The target is a KOW domain-containing protein from Burkholderiaceae, possibly just one domain of it: MQVNTFRTGDKVMVVAKDEFYAYIDGWRGRVGSRDGLPDGYVRVECVDEGIDKQFFVPCDQVALLVGR

The starting binder is a nanobody, numbered sequentially along its chain: QVQLQESGGGLVQAGGSLRLSCAASGNLDDITAMGWYRQAPGKERELVAGIGNRGRTDYADSVKGRFTISRDNAKNTVYLQMNSLKPEDTAVYYCAVSILLRGPIISLVIYWGQGTQVTVSS

In silico complex, binder last:
């Protein structure tokens, strides 16, 4: 079982494993705060052309990005 | 806002079949997927089956080959045909819909039905 080991500020990408998250597959962002988050979920945040985006994604559907 | 109404649960012997239905109503324009999750006592809610806008389906490994998800677009209804049921399938089954919310922050949110109990006796 993959435990949520992500830290706030980590660069990440959504790697969808089901149709419920397929829409955001490949989207990139940074790990947000854990406040109000169910166990096993990651808050993925990004800003794209001035628009804030936020997704709550199971931790096994999020991958760390190497580098910046 | 989307409203979800589930039906079709119940008690069945191992090896038996059940068909779950979930009728969706309300604002359906931004739905990206529909399907079912389930939660057994002492366990976390887990995906059972999903079907996306373009008709692609996915299944949990534990139900593959036994369960079939389908959608009736005319009725805005999604179905889960559950065959060869096992005691391990005993859980509350929740209809689920993923929706893209387009507000000041764009987000993807899953809405849940009230749940329907499926009990598989040995």
């Amino acid at each position: 079982m993959q435990v949520n080991t992500f830290r706030t500020g980590d660069k990440v990408m959504v790697v969808a494993k089901d149709e419920f998250y397929a829409y955001i597959d490949g989207w990139r962002g940074r790990v947000g705060s854990r406040d109000g988050l169910p166990d096993g979920y990651v808050r993925v945040e990004c800003v794209d052309e001035g628009i804030d985006k936020q997704f709550f994604v199971p931790c096994d559907q999020v991958a760390l990005l190497v580098g910046r | 806002q989307v409203q979800l109404q589930e039906s079709g649960g119940g008690l069945v012997q191992a090896g038996g079949s059940l068909r779950l239905s979930c009728a969706a109503s309300g604002n359906l324009d931004d739905i990206t997927a529909m399907g079912w999750y389930r939660q057994a006592p002492g366990k976390e809610r887990e995906l059972v089956a999903g079907i996306g806008n373009r008709g692609r389906t996915d299944y949990a490994d534990s139900v593959k080959g036994r369960f079939t998800i389908s959608r009736d677009n005319a009725k805005n209804t999604v179905y889960l045909q559950m065959n060869s049921l096992k005691p391990e399938d005993t859980a509350v089954y929740y209809c689920a819909v993923s929706i893209l919310l387009r507000g000041p922050i764009i987000s993807l949110v899953i809405y849940w039905g009230q749940g329907t109990q499926v009990t598989v006796s040995s």

Every structure and outcome here comes from computational prediction, and none has been measured in an experiment.

## Step 1: G52S and I105V

Were the binder to carry G52S and I105V, how would it fare against the starting design?

Likely worse. The binder's Gly52, in CDR2, grazes the target's Glu19, while its Ile105, in CDR3, lies against the target strand at Asp52, Lys53 and Gln54. Valine may cover less of that strand, but the variant has no reliable pose, so neither change can be singled out.

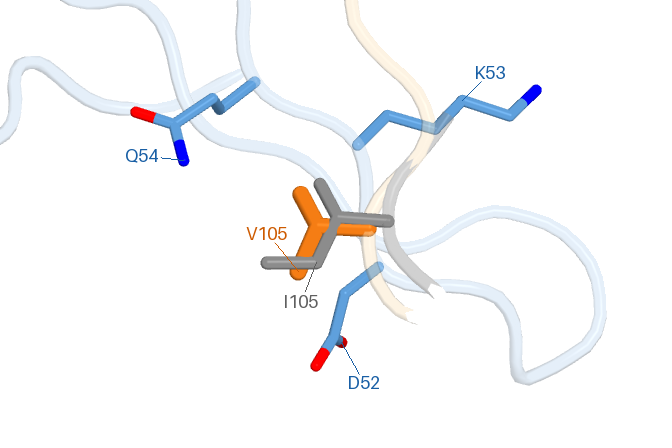
I105V beside the target's Asp52, Lys53 and Gln54, with the old side chain gray, the new one orange and the target's residues blue. Throughout, dashed lines are the polar contacts of just the one model drawn; the text counts only contacts that most of the models share.

## Step 2: D58T and I105T

What happens to predicted affinity with D58T and I105T?

It falls below that of the starting design. In CDR2, replacing Asp58 removes a negative charge close to the target's Glu19, and threonine still hydrogen-bonds to that residue. The binder's Thr105 touches the same strand residues as isoleucine did. The contacts do not clearly explain the loss, though a smaller, more polar side chain at 105 may pack less well.

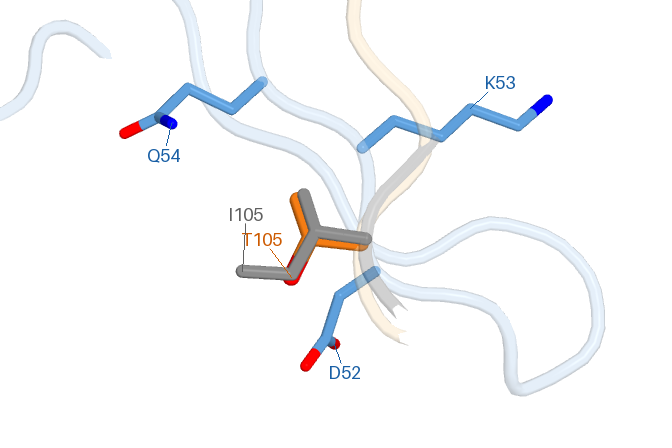
I105T with the target's Asp52, Lys53 and Gln54.

## Step 3: M34F and D58R

Are M34F and D58R expected to enhance affinity or reduce it?

They are expected to reduce it greatly. Met34, in CDR1, only brushes the target's Phe20, and the binder's Asp58 sits against the target's Asp18 and Glu19. Arginine would seem to suit that acidic pair, yet no dependable complex emerges. Its length may be awkward, or phenylalanine at 34 may disturb the nanobody's core.

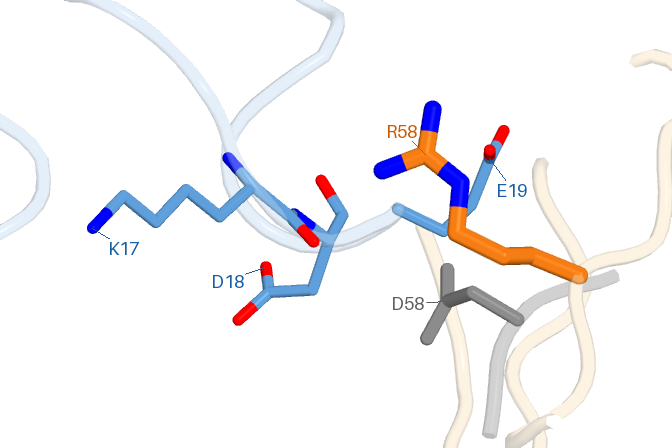
D58R near the target's Lys17, Asp18 and Glu19.

## Step 4: A33I and G35L

Are A33I and G35L likely to strengthen binding?

No, they are predicted to weaken it a great deal. In CDR1, Ala33 rests against Glu19 and Phe20 of the target's helix, and Gly35 lies at the edge of the same ring. The variant cannot be placed with confidence. Two bulky side chains plausibly take up the room that the target's Phe20 needs.

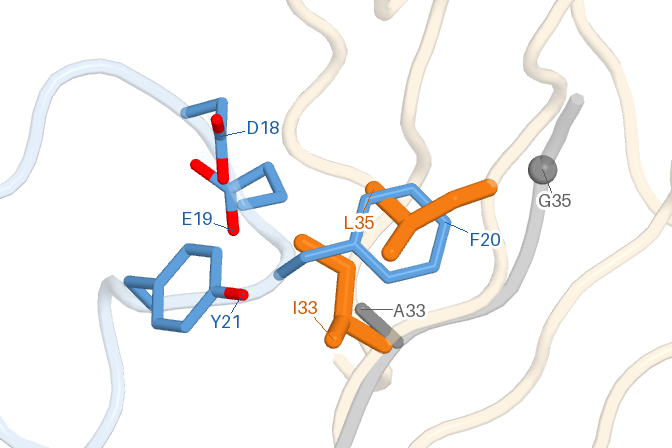
A33I and G35L laid onto the earlier design's pose, near the target's Glu19 and Phe20.

## Step 5: M34L and R56N

Does binding survive M34L and R56N intact?

No, it is predicted to weaken sharply. Arg56, in CDR2, forms a salt bridge with the target's Glu19, which neutral asparagine cannot reproduce. The binder's Met34 has little contact with the target, so leucine there might act through the fold. With no trustworthy pose, the cause stays open.

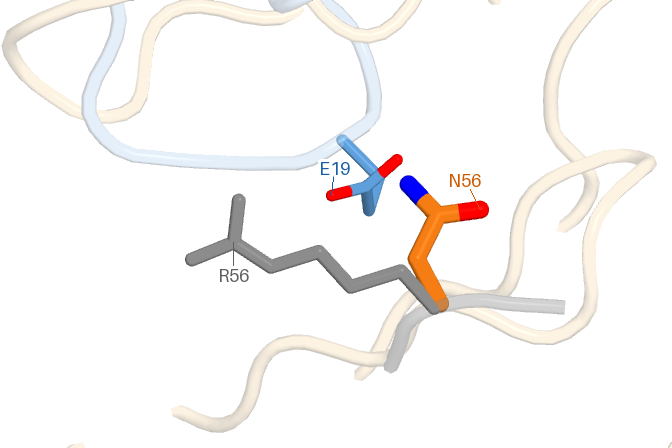
R56N laid onto the earlier design's pose, beside the target's Glu19.

## Step 6: G35L, V97W and L108S

How is binding affected by G35L, V97W and L108S?

Very negatively, the prediction says. Leu108, in CDR3, sits on a hydrophobic patch formed by the target's Tyr21, Ile24 and Phe55, which a small polar serine would probably leave uncovered. The other changes add bulk where the binder's Gly35 and Val97 skim the target's Phe20. Any of them could contribute, and the variant finds no convincing position.

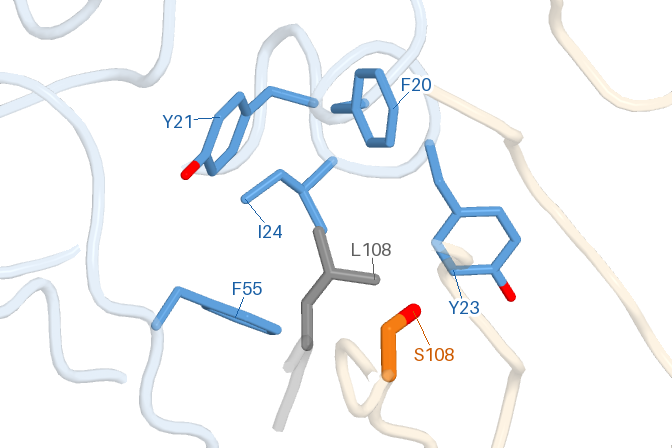
L108S laid onto the earlier design's pose, among the target's Tyr21, Ile24 and Phe55.

## Step 7: A33R and I106L

How would a binder carrying A33R and I106L compare with the best design so far?

It would likely be far worse. Ile106, in CDR3, leans on the target's Ile51 and Lys53 and pairs its backbone with the target's Asp52 and Gln54. Leucine favors a strand shape less, and arginine at binder position 33 may crowd the target's helix. Both are inferences, since the new pose is uncertain.

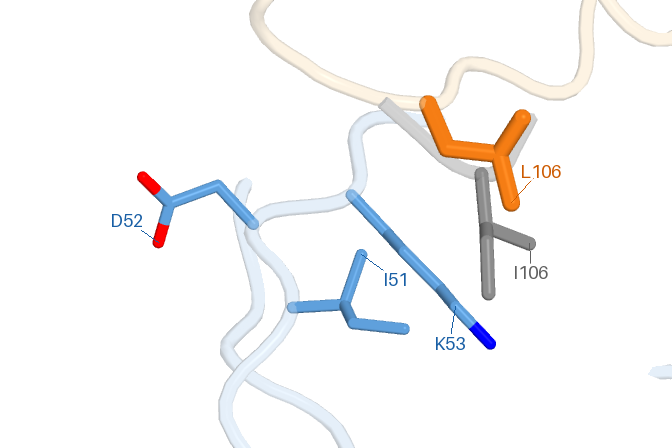
I106L with the target's Ile51, Asp52 and Lys53.

## Step 8: P104Q and I106Y

How does predicted affinity respond to P104Q and I106Y?

It falls, so the starting design remains the best so far. The binder's Pro104 hardly reaches the target's Asp52, but its rigid ring may help shape CDR3. Tyrosine at 106 may fit less neatly than isoleucine against the target's Ile51. No well-defined complex is available to test either idea.

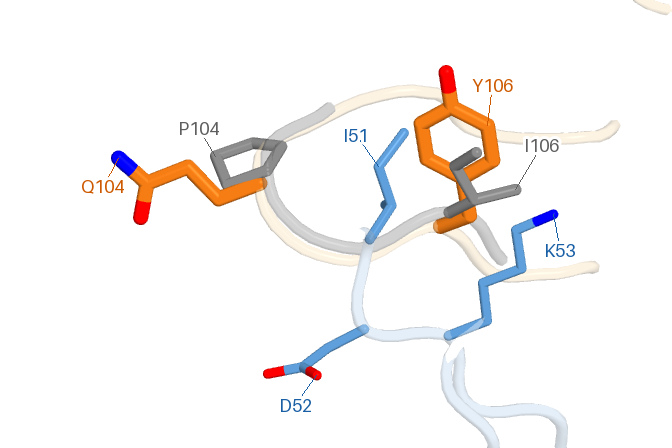
I106Y and P104Q beside the target's Ile51, Asp52 and Lys53.

## Step 9: D58T and L108F

Should D58T and L108F be expected to enhance affinity or reduce it?

They are expected to enhance it, and both are carried forward. The binder's Phe108 keeps leucine's contacts with the target's Tyr21, Ile24 and Phe55, and adds backbone hydrogen bonds to the target's Gln54 and Phe56. The binder's Thr58 retains the bond to the backbone of the target's Glu19 without the like charge.

Elsewhere in the binder, Ser98 gains a hydrogen bond to the backbone of the target's Phe20, Ser107 gains one to its Gln54, and Val109 meets its Phe56, though Ala33 loses touch with its Glu19. The aromatic ring may seat CDR3 more fully along the target strand, but charge relief could also contribute.

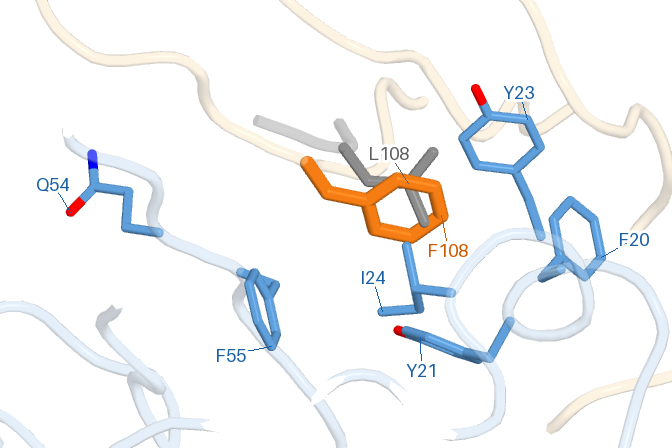
L108F among the target's Tyr21, Ile24, Gln54 and Phe55.

## Step 10: T32I, R56I and S107R

Are T32I, R56I and S107R likely to tighten binding?

No, it is expected to be far weaker than in the step 9 design. In CDR1, Ile32 touches the target's Tyr23 as threonine did. The binder's Ile56 still meets the target's Glu19 but loses the salt bridge, and its Arg107 gives up serine's hydrogen bond to the target's Gln54. The lost polar interactions may account for the drop.

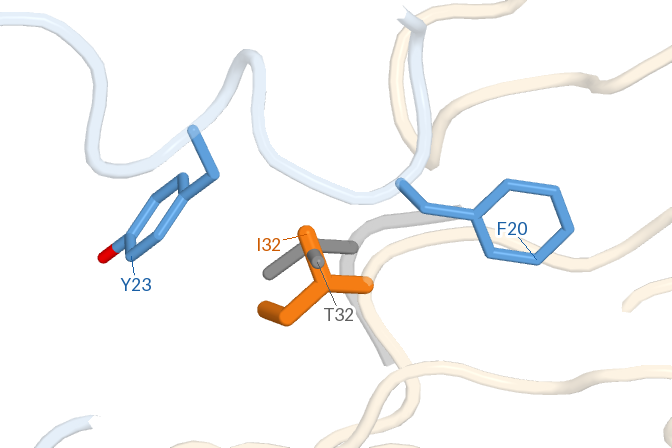
T32I with the target's Phe20 and Tyr23.

## Step 11: T32S and A96P

Does binding come through T32S and A96P intact?

No, modelled binding weakens severely, and the pose becomes unreliable. Serine at binder position 32 lacks a methyl group that may help threonine meet the target's Tyr23. Ala96, at the base of CDR3, touches the target's Phe20. Proline there removes a backbone hydrogen-bond donor and could distort the strand supporting the loop.

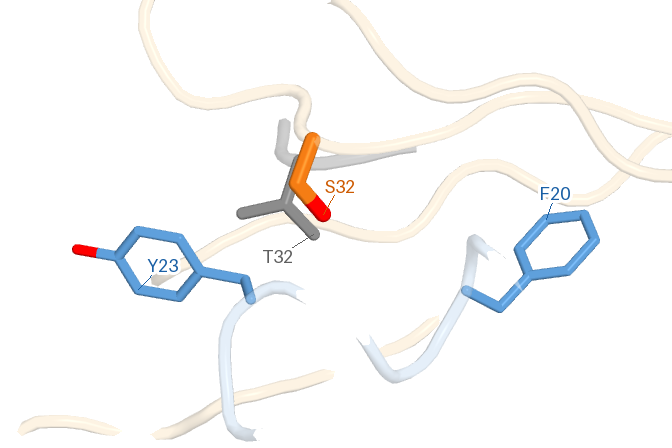
T32S with the target's Phe20 and Tyr23.

## Step 12: A96L and I110V

What do A96L and I110V do to binding?

They greatly improve it in the prediction, and both are kept. The partners of these CDR3 positions stay the same: Leu96 contacts the target's Phe20, and Val110 its Phe20 and Tyr21. Growing one side chain while trimming the other may give a closer fit around the Phe20 ring. The binder's Ala33 also regains the target's Glu19, and its framework Tyr37 gains a hydrogen bond to the target's Asp18.

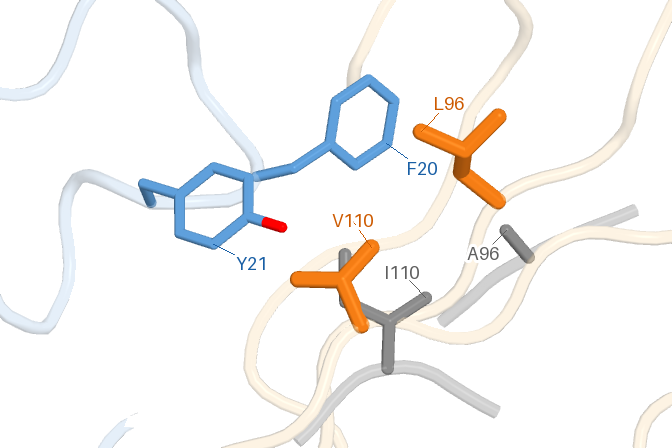
I110V and A96L beside the target's Phe20 and Tyr21.

## Step 13: L28I, I106V and V109I

With L28I, I106V and V109I, how would the binder fare relative to the step 12 design?

Likely better, and all three join the best design so far. The binder's Val106 keeps the backbone pairing and the contact with the target's Ile51, but no longer rests on its Lys53. The binder's Ile109 lies on the target's Phe56, perhaps covering more than valine did. Position 28, in CDR1, has no lasting target contact before or after. The contacts do not show which change helps.

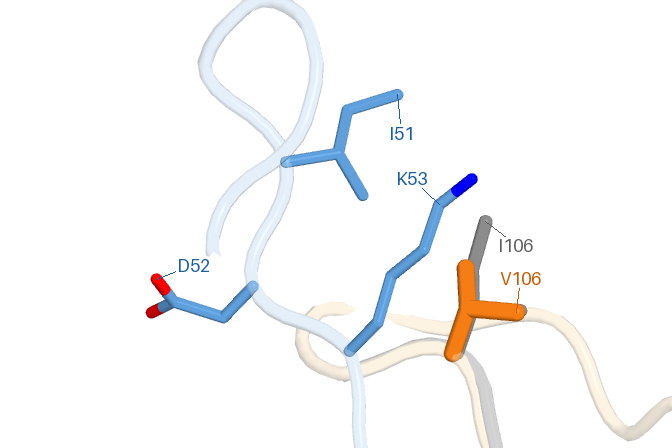
I106V with the target's Ile51, Asp52 and Lys53.

## Step 14: S98V and F108T

What becomes of predicted affinity with S98V and F108T?

It falls steeply, leaving no credible pose. The binder's Phe108 by now spans the target's Tyr21, Tyr23, Ile24 and Phe55, a patch probably too broad for threonine. Valine at 98, also in CDR3, lacks the hydroxyl that lets serine bond to the backbone of the target's Phe20. Either loss could matter.

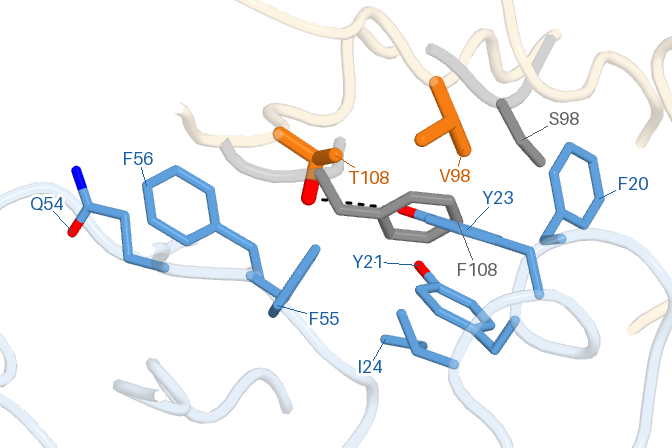
F108T and S98V among the target's Phe20, Tyr21, Tyr23, Ile24 and Phe55.

## Step 15: L96A and V110I

Are L96A and V110I expected to be affinity-enhancing or affinity-reducing?

They are expected to be strongly reducing. This reverses step 12, and both positions again keep their partners. The binder loses the contacts of Ala33, Tyr37 and Leu100 with the target's Glu19, Asp18 and Tyr23, respectively. Its Arg56 and Thr58 recover contacts with the target's acidic pair, apparently without compensating. That suggests the fit around the target's Phe20 matters more than those CDR2 contacts.

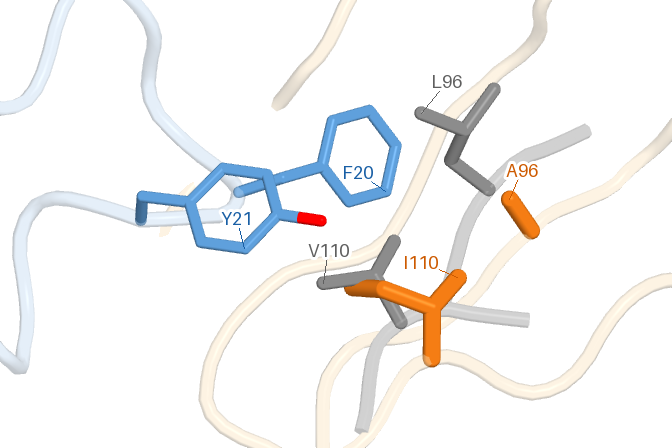
V110I and L96A beside the target's Phe20 and Tyr21.

## Step 16: P104I, I105K and V110D

Are P104I, I105K and V110D predicted to strengthen binding?

No, they are expected to weaken it greatly. Aspartate at binder position 110 would put a charge against the target's Phe20 and Tyr21, where valine offers a nonpolar surface. Lysine replacing the binder's Ile105 would approach the target's positive Lys53, and losing the adjacent proline may loosen CDR3. The variant's placement is too uncertain to separate these possibilities.

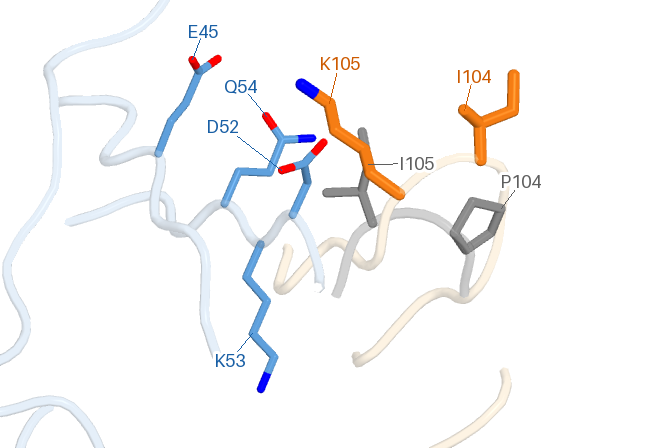
I105K and P104I near the target's Asp52, Lys53 and Gln54.

## Step 17: G50M, G52Y and I109F

Does binding stay intact after G50M, G52Y and I109F?

No, computed binding weakens greatly, and no clear pose results. The CDR2 glycines both graze the target's Glu19, and Gly50 also its Phe20, so large side chains there could collide with the helix. Phenylalanine at binder position 109 might stack on the target's Phe56, but its own effect cannot be read from this combination.

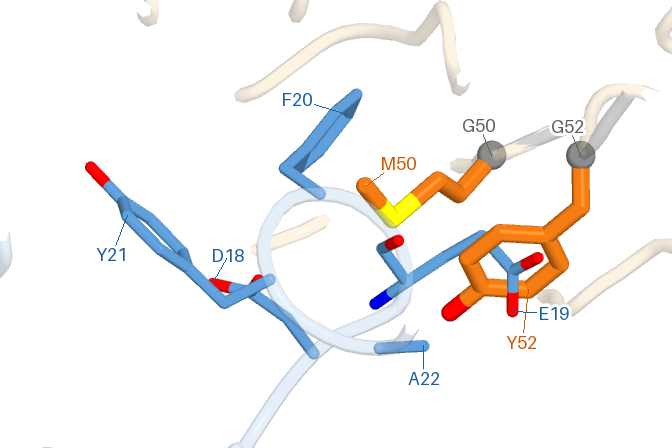
G50M and G52Y laid onto the earlier design's pose, near the target's Glu19 and Phe20.

## Step 18: T32W, R56N and L96W

How do T32W, R56N and L96W affect binding?

The predicted effect is strongly negative. The binder's Thr32 and Leu96 sit against the target's Tyr23 and Phe20, respectively, and tryptophan may be too large for either site. Its Arg56 now scarcely reaches the target's Glu19, so crowding seems the likelier cause, although there is no firm pose to confirm it.

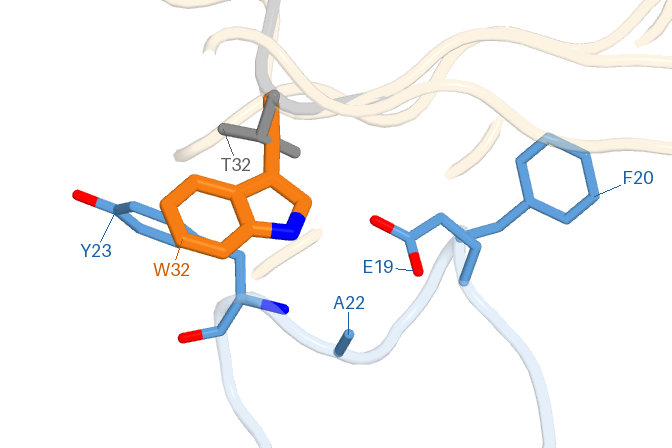
T32W laid onto the earlier design's pose, near the target's Phe20 and Tyr23.

## The resulting design

Which design is best overall?

The step 13 design is, and it is predicted to bind far better than the start. It carries L28I, D58T, A96L, I106V, L108F, V109I and I110V, and its interface is modelled with confidence.

Its sequence is: QVQLQESGGGLVQAGGSLRLSCAASGNIDDITAMGWYRQAPGKERELVAGIGNRGRTTYADSVKGRFTISRDNAKNTVYLQMNSLKPEDTAVYYCLVSILLRGPIVSFIVYWGQGTQVTVSS

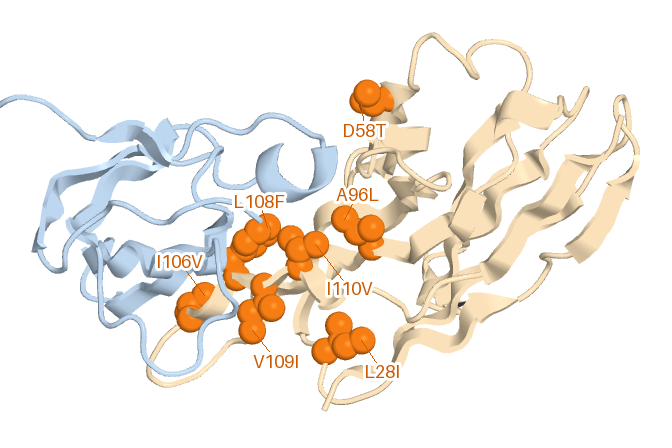
The whole final complex, with the target pale blue, the binder pale orange and the side chains that differ from the start as orange spheres.

## What does this target want from a binder?

The predictions favor a fitted, mostly nonpolar pocket for the target's Phe20, lined by the binder's Ala33, Tyr37, Leu47, Leu96, Ser98 and Val110. Leucine at 96 with valine at 110 has the firmest support, since the pair is tested in both directions. Tyr37 and Ser98 also supply hydrogen bonds.

They also favor a CDR3 that pairs with the target strand from Asp52 to Phe56. In the binder, that means branched nonpolar side chains at 105, 106 and 109, a hydrogen-bonding serine at 107, and phenylalanine at 108 to cover the target's Tyr21, Tyr23, Ile24 and Phe55. The binder's Thr32 and Leu100 flank the target's Tyr23, and a neutral threonine at 58 is compatible with the acidic residues nearby.

The predictions disfavor variants with added bulk at binder positions 33, 35, 50 and 52, proline or tryptophan at 96, small polar residues at 108, or charges at 105 and 110. These changes all come in combinations, so each individual warning is an inference.